The target is a bacterial DUF1801 domain-containing protein.

Target sequence: MSVVRVIYDHRVDGEDLITHEKEVRLHRELCEIMDAYPWAAEIDGFEKYGVGGCFHFLLGKDNVYACYQYVPVDVHSGILNLDIVMKPGFLNIFGRKSVSKDFDIVSIPEVKAAVKELFEHTVESLYEKYRG

Starting minibinder sequence: GYVLHVRVEVLGDGPPVTIELSVPTPDPEPPPLDDLLALAGLDADDPDIRVAAAEPPRPDPDDDDLLSSRRYFVIRRSRRSVVAIIDVEVVRA

Predicted starting complex, target first:
Amino acid sequence: MSVVRVIYDHRVDGEDLITHEKEVRLHRELCEIMDAYPWAAEIDGFEKYGVGGCFHFLLGKDNVYACYQYVPVDVHSGILNLDIVMKPGFLNIFGRKSVSKDFDIVSIPEVKAAVKELFEHTVESLYEKYRG
Amino acid sequence: GYVLHVRVEVLGDGPPVTIELSVPTPDPEPPPLDDLLALAGLDADDPDIRVAAAEPPRPDPDDDDLLSSRRYFVIRRSRRSVVAIIDVEVVRA
């Protein structure tokens, strides 16, 4: 049974981003967290401070993981990136067995659709899917 | 001392181009964004460039040797597309 960690940050009161984390077992639960996120407020914060909240959707841990990262650029769309690490390198960047995929700028429904595979795959099967 | 790790992925019409470097440094602070953009062949003064800063994926936050870590997504406004991804880490040597 897959557990996906949804790690997301947004401002609550003031300038600072506050990090939240929930473990979810169903795609619907992930989508509910995204629906509850304060998109308009965080886009205003991004425009004002140059940095905004984002999401990490994480399957696995430590040295073997798949992570979708979503960085909003407006209230309806943002940057989607996937990192899959099968063997960590020195200090997280060098020598690791990994693949990255840039999805460019996508809509929020596209994010919801893309991250569903985290509930349907292992990290290894995702790595094999995206390596080549 | 410290070690600076930088990975730049330049995105375009063809295959991505990756630049990686690892440099000993006395400085615990990462380089200024302008220098990181220059590694990607980009000009920080270009009004068509927008930068979105984010935390890179970190499934284990307990790395005491990691002093700073940042990911930059570089967007070309006119094309509304990501043209570079820059990862920067400064670690205790």

All structures and binding effects described here are predicted by computation, and none has been measured.

What does E55Q, in a loop of the starting binder, do to the design?

Predicted affinity is lower. The backbone of binder E55 hydrogen-bonds to target H56 and Q69, and glutamine keeps those bonds while removing the negative charge. The contacts do not explain the decline. The starting design remains the incumbent, the best design so far.

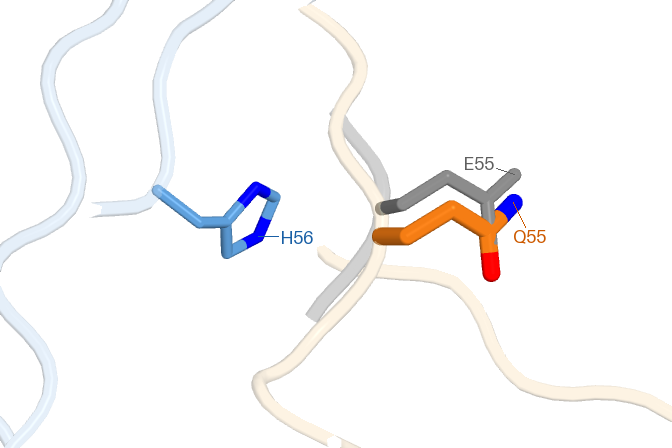
Binder mutation E55Q beside target H56, with the old side chain in gray, the new one in orange and the target in blue. In every panel, a dashed line is a polar contact in that particular model; the discussion ignores those that don't recur across predictions.

How does E55P fare at the same loop position?

It is expected to help, and this variant becomes the incumbent. The proline keeps the backbone hydrogen bond to target Q69 and rests against target C54 and H56, while the backbone bond to H56 passes to binder P56. Farther along, binder R58 replaces P59 against target Y65, P59 meets target I7, and binder D60 is no longer near the like charge of target D62. The ring probably supplies useful nonpolar surface and may also stiffen the loop.

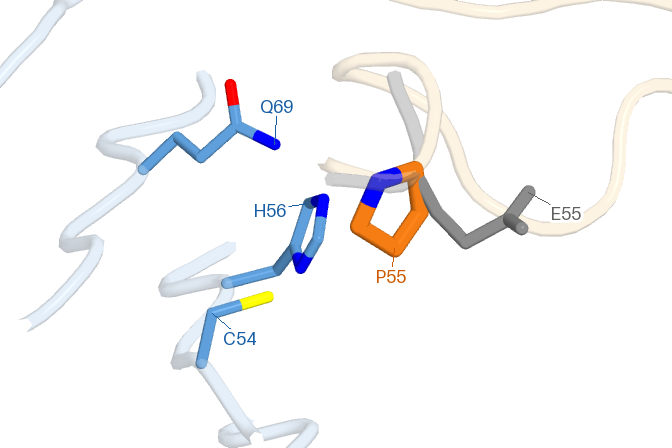
Binder mutation E55P with target C54, H56 and Q69.

What happens when the next residue of the binder loop changes, in P56H?

This mutation is expected to hurt. The proline's backbone hydrogen-bonds to target H56, whereas the new histidine loses that bond and only grazes target Y65. Binder I85 gains contact with target D102, but binder P59 leaves target I7 and binder D60 loses a salt bridge to target R5. Proline's restricted backbone may be what positions this stretch of loop.

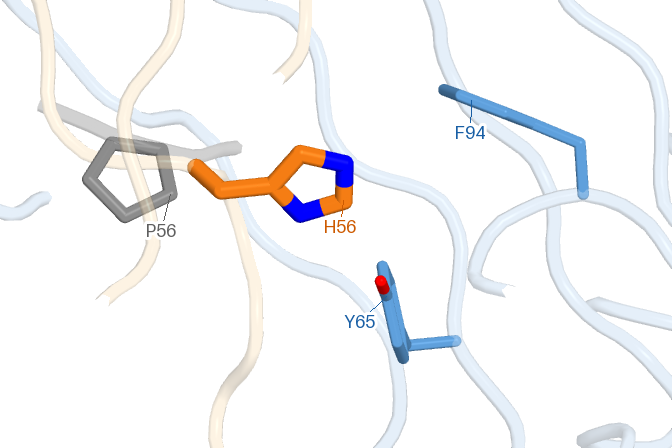
Binder mutation P56H with target Y65 and F94.

In the binder's fifth strand, what is the effect of R80K?

The variant has lower predicted affinity than the incumbent. R80 forms a salt bridge with target D74, while the lysine merely brushes target D104 and I105. Since the positive charge is conserved, arginine's longer reach or broader charged tip is the likely difference.

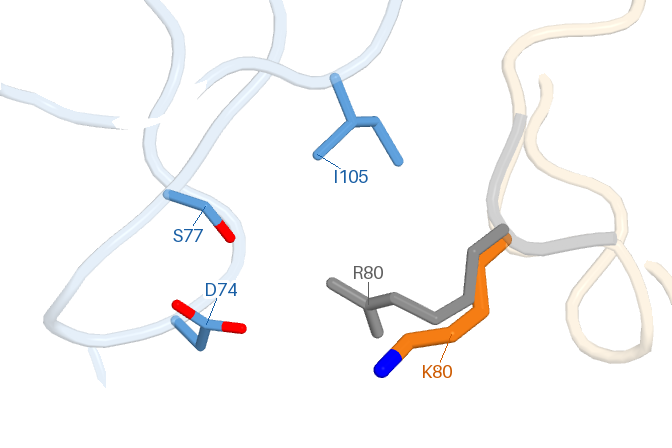
Binder mutation R80K with target D74, S77 and I105.

What comes of reversing a charge in the binder's first strand with E9R?

Predicted affinity is higher, so E9R joins E55P in the incumbent. The glutamate hardly reaches target S100, but the arginine hydrogen-bonds to it. The binder loop also adjusts: the backbone bond to target H56 returns from P56 to P55, and P57 settles against target H56 and Y65 in place of binder P55 and R58. The new bond plausibly contributes, and a positive charge may suit a target surface that carries D83 and D102.

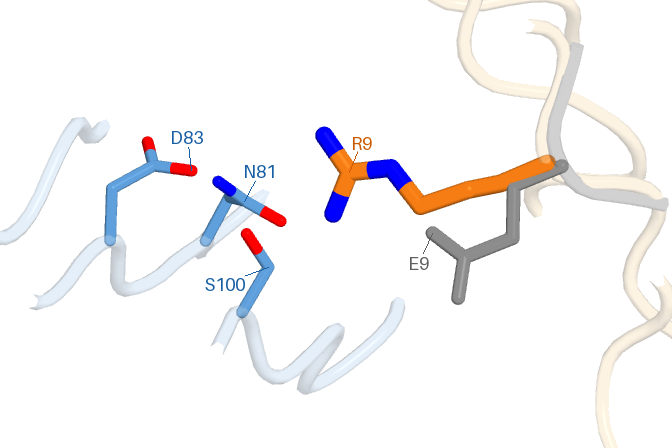
Binder mutation E9R with target N81, D83 and S100.

How does a variant combining the strand mutations R7F, R9K, A54I and V88I compare?

Its predicted affinity is much lower. Binder R7 hydrogen-bonds to the backbone of target I93 and lies against target F94, and phenylalanine keeps neither contact. K9 trades the bond to target S100 for a salt bridge with target D102. I54 fits against target C54, Q69 and V71, where alanine makes little contact, and binder position 88 stays out of the interface. Losing the arginine contacts may outweigh the gains, but no single mutation can be blamed.

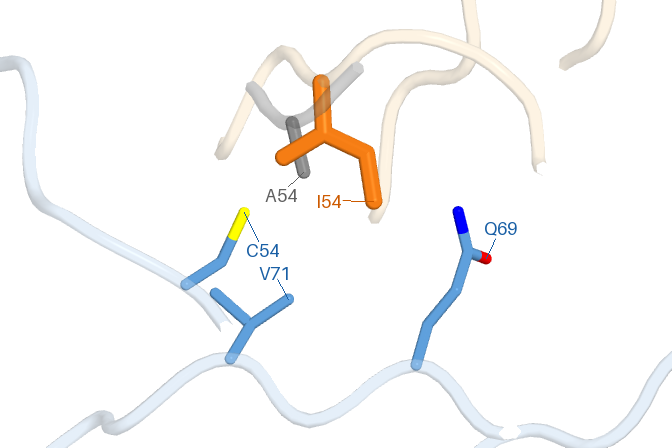
Binder mutation A54I with target C54, Q69 and V71.

What does R71K do in the binder's fourth strand?

It is expected to hurt a great deal. R71 hydrogen-bonds to target Q69 and forms a salt bridge with target D83. Lysine keeps the bridge but lies against Q69 without bonding to it. Binder P55 also loses its backbone bond to Q69, and binder P57 parts from target Y65 and D83. Arginine's flat guanidinium group can engage several partners at once, which may help seat the neighboring loop.

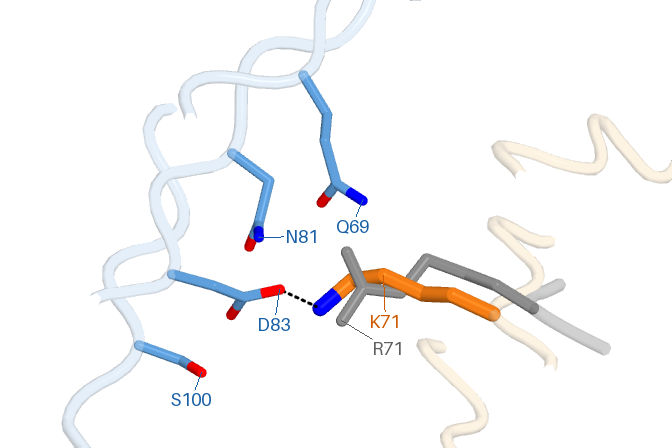
Binder mutation R71K with target Q69, N81, D83 and S100.

And if that position takes a small polar residue, in R71T?

Predicted affinity falls steeply. The variant cannot be placed reliably on the target, so its contacts are unknown. Threonine generally suits strands, but it has no charge to offer target D83 and is probably too short to replace the arginine's bond to target Q69.

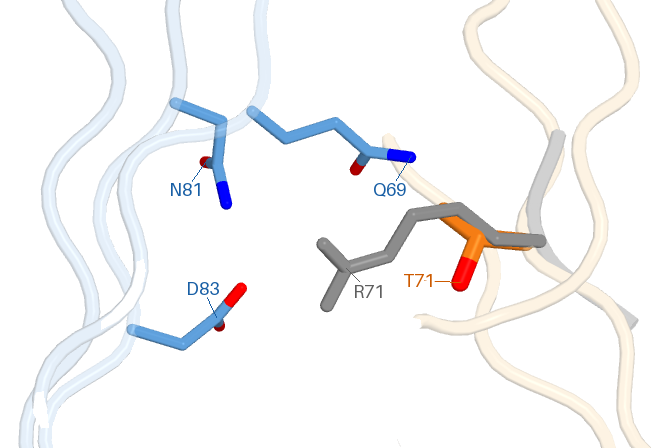
Binder mutation R71T, overlaid on the incumbent's pose, with target Q69, N81 and D83.

What is the joint effect of R7Q, R50D, R71K and V82A, all in binder strands?

Together they are expected to hurt badly, and no dependable binding arrangement emerges. In the incumbent, R7 meets target I93 and F94, R50 lies against target F46 and pairs with target E47, and V82 contacts target I79 and D104. An aspartate near E47 may be repelled, and alanine offers less surface than valine. R71K is already costly alone, so the share of the others is unclear.

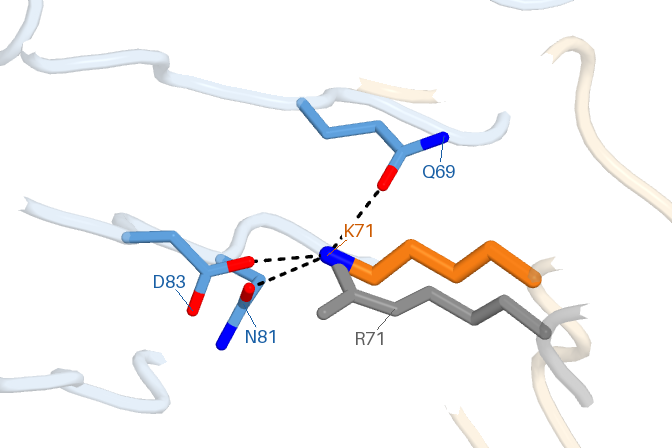
Binder mutation R71K, from the combined variant, with target Q69, N81 and D83.

How does the design respond to E89P, late in the binder's fifth strand?

Predicted affinity goes down. E89 leans on target I93, whereas the proline makes no lasting contact and the binder shifts on the target. Binder P57 leaves target H56 and Y65, and binder R58 approaches the like charge of target R5. Proline lacks the backbone NH used in strand pairing, so a distorted strand could matter more than the lost I93 contact.

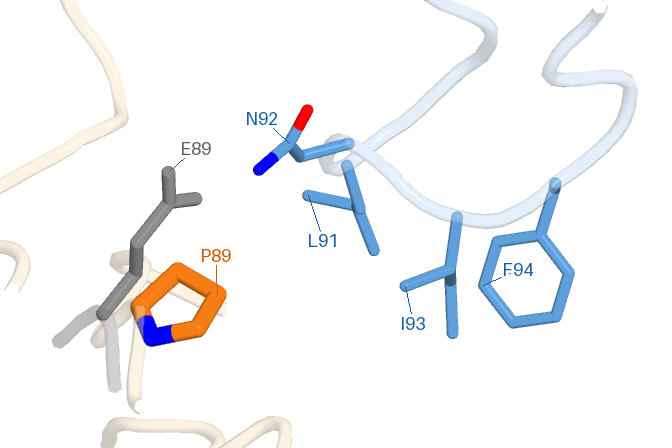
Binder mutation E89P with target L91, N92, I93 and F94.

What about D87M, nearby on the same strand?

The result is a much lower predicted affinity. The aspartate only skims target F94, and the methionine only skims target I93. Elsewhere, binder L11 loses target D102 and binder F73 loses target Q69, though binder R50 gains a hydrogen bond to the backbone of target V73. The faint contacts at position 87 do not account for so large an effect, which may be indirect.

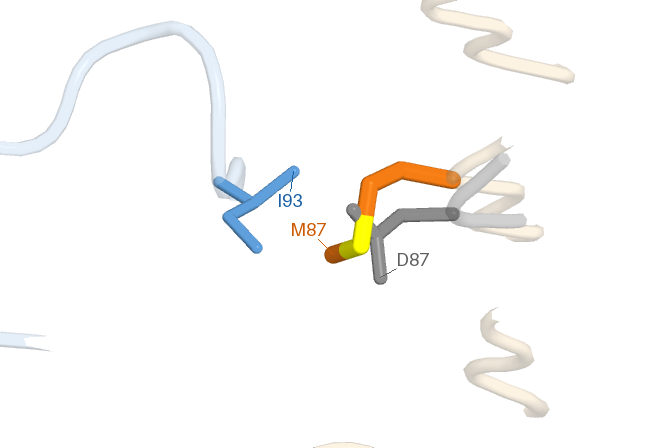
Binder mutation D87M with target I93.

What follows from placing an amide in the binder's fourth strand with R71Q?

This is expected to hurt severely, and the modelled complex is too uncertain to read contacts from. Glutamine can form hydrogen bonds, but it is shorter than arginine and cannot make a salt bridge with target D83. Polarity alone appears insufficient here.

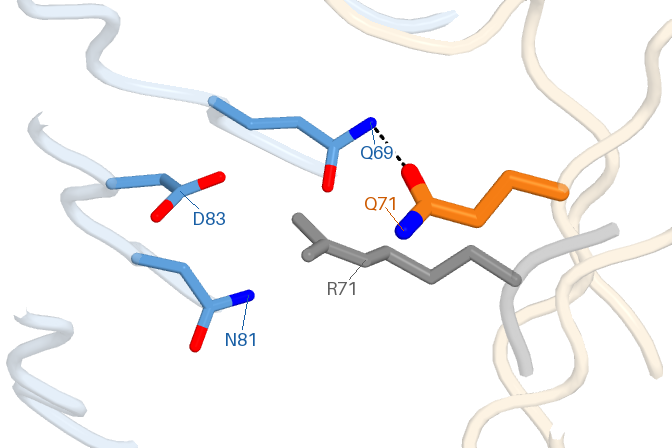
Binder mutation R71Q with target Q69, N81 and D83.

How do the loop mutations P57E and P59D fare alongside R71L and R80H?

Predicted affinity is far below the incumbent's, with no trustworthy placement of the binder. In the incumbent, P57 nestles among target H56, Y65, C67 and D83, and P59 lies on target L58 and Y65. R71 bonds to target Q69 and D83, and R80 to target D74 and S77. Adding acids while removing arginines probably suits this acidic surface poorly, though the individual effects cannot be separated.

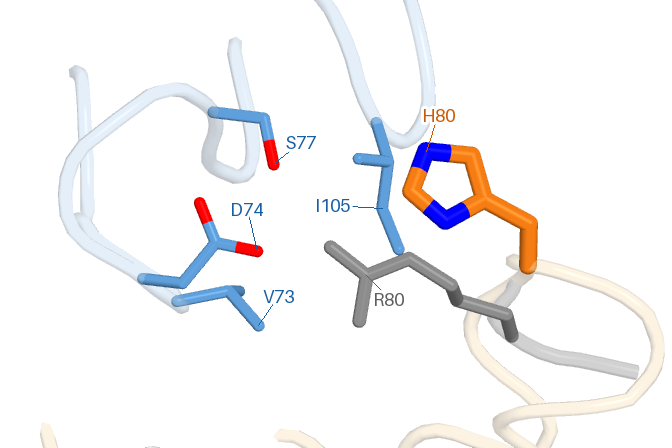
Binder mutation R80H with target V73, D74, S77 and I105.

What do the strand mutations A52I, R70M, S81R and E89R do together?

They are expected to help, and all four enter the incumbent. Binder A52 scarcely meets target V71, while the larger isoleucine reaches the aromatic ring of target F46. S81 has only glancing contact with target D104 and I105, while the arginine lies along D104 and forms a salt bridge with it. Binder position 70 has no steady target partner before or after, and R89 gives up the contact with target I93. The new nonpolar contact and charge pair are plausible sources of the gain, but neither is tested alone.

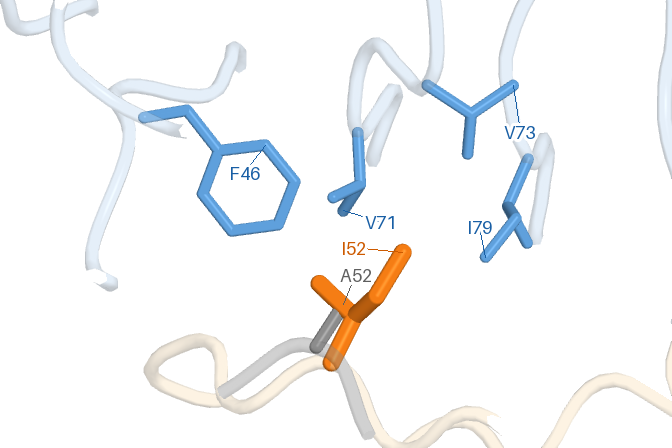
Binder mutation A52I with target F46, V71, V73 and I79.

Against this new incumbent, where does a variant with R9H, P59N, R71L and V82Y stand?

It stands far lower in predicted affinity, and its position on the target is unresolved. In the incumbent, R9 now hydrogen-bonds to target N81 and touches target S100, P59 covers target L58 and Y65, and V82 sits against target I79 and D104. Leucine cannot reproduce the polar bonds of R71 to target Q69 and D83, and tyrosine may crowd the valine's site, but any of the four mutations could contribute.

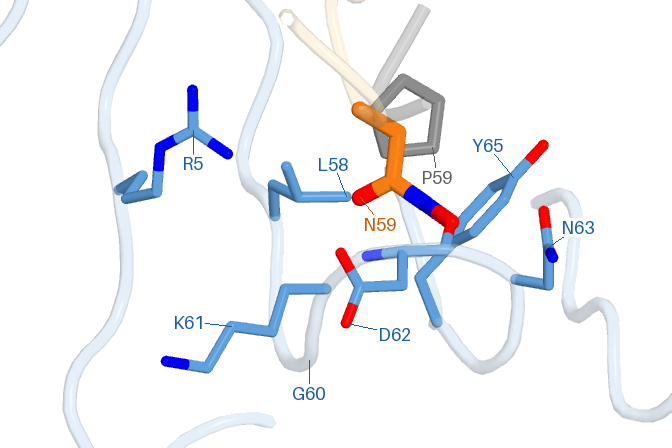
Binder mutation P59N with nearby target residues, including L58, D62 and Y65.

What does R71K do by itself in the updated binder?

Once again it is expected to hurt greatly. Lysine preserves the salt bridge to target D83 but loses the hydrogen bond to target Q69. Binder P57 comes away from D83, and binder R9 switches its hydrogen bond from target N81 to S100. The repeated result suggests that this site depends on arginine's shape as well as its charge.

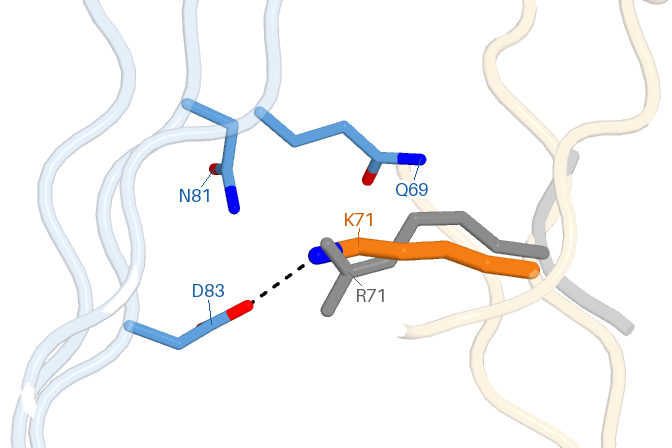
Binder mutation R71K with target Q69, N81 and D83.

What is the consequence of P59A in the binder loop?

Predicted affinity is essentially unchanged, and the incumbent keeps its proline. P59 contacts target L58 and Y65, while alanine contacts target D62 and Y65. A methyl group seems enough to maintain the Y65 contact, so the ring appears dispensable at this position.

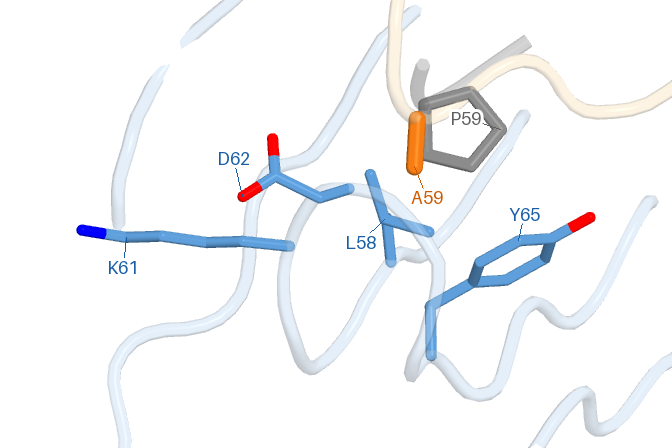
Binder mutation P59A with target L58, K61, D62 and Y65.

How does an imidazole ring serve in the binder's fourth strand, in R71H?

Predicted affinity drops sharply. Histidine keeps a hydrogen bond to target Q69 but, being shorter and mostly neutral, forms no salt bridge with target D83. Binder R7 and R9 lose their hold on target S100, and R9 also loses target N81. New loop contacts, from binder R58 to target D62 and Y65 and from binder P59 to target I7, evidently do not compensate. Lysine and histidine each preserve a different part of arginine's role, and neither part seems sufficient.

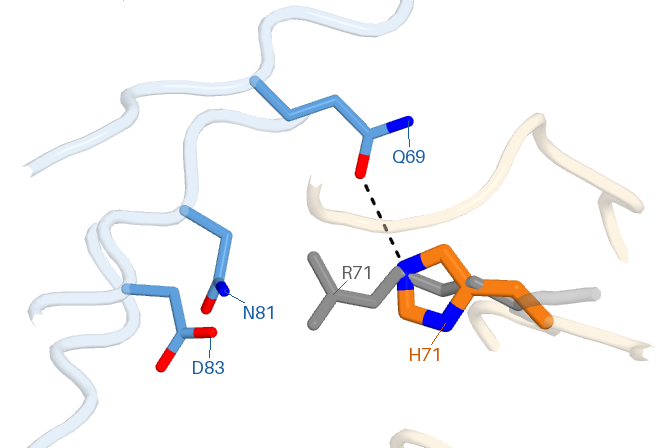
Binder mutation R71H with target Q69, N81 and D83.

The best design overall carries E9R, A52I, E55P, R70M, S81R and E89R. Its predicted affinity is much higher than that of the starting binder, and its interface is modelled with confidence.

Final sequence: GYVLHVRVRVLGDGPPVTIELSVPTPDPEPPPLDDLLALAGLDADDPDIRVIAAPPPRPDPDDDDLLSSMRYFVIRRSRRRVVAIIDVRVVRA

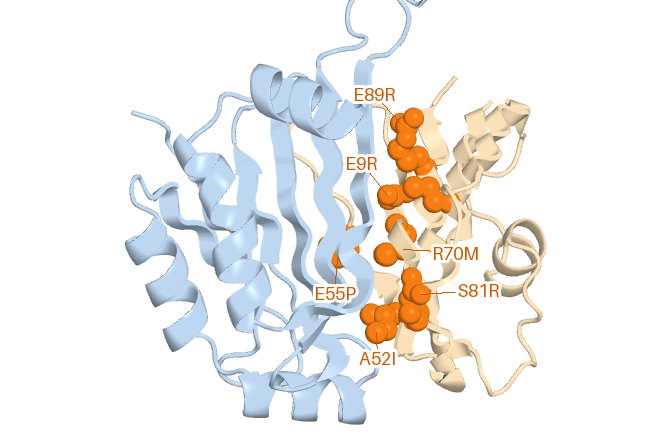
The whole final complex, with the target in pale blue, the binder in pale orange and the side chains that differ from the start as orange spheres.

Above all, the predictions favor arginine at binder position 71, where it links target Q69 and D83. They also favor arginine at position 9, near target N81 and S100, and arginine over lysine at position 80, although its salt bridge to target D74 is not among the final contacts. In the binder loop, prolines are preferred at 55 and 56, next to target H56, while position 59 accepts alanine.

Isoleucine at binder position 52 against target F46 and arginine at 81 against target D104 are favored as part of a group. Binder P57 lies against target H56, Y65 and C67, and the nonpolar F73, I75 and V82 surround target I79, though none of these is varied alone. The predictions argue against any of the tested replacements for binder R71, even lysine, and against methionine at 87, proline in the strand at 89, and combinations that strip arginines from the interface.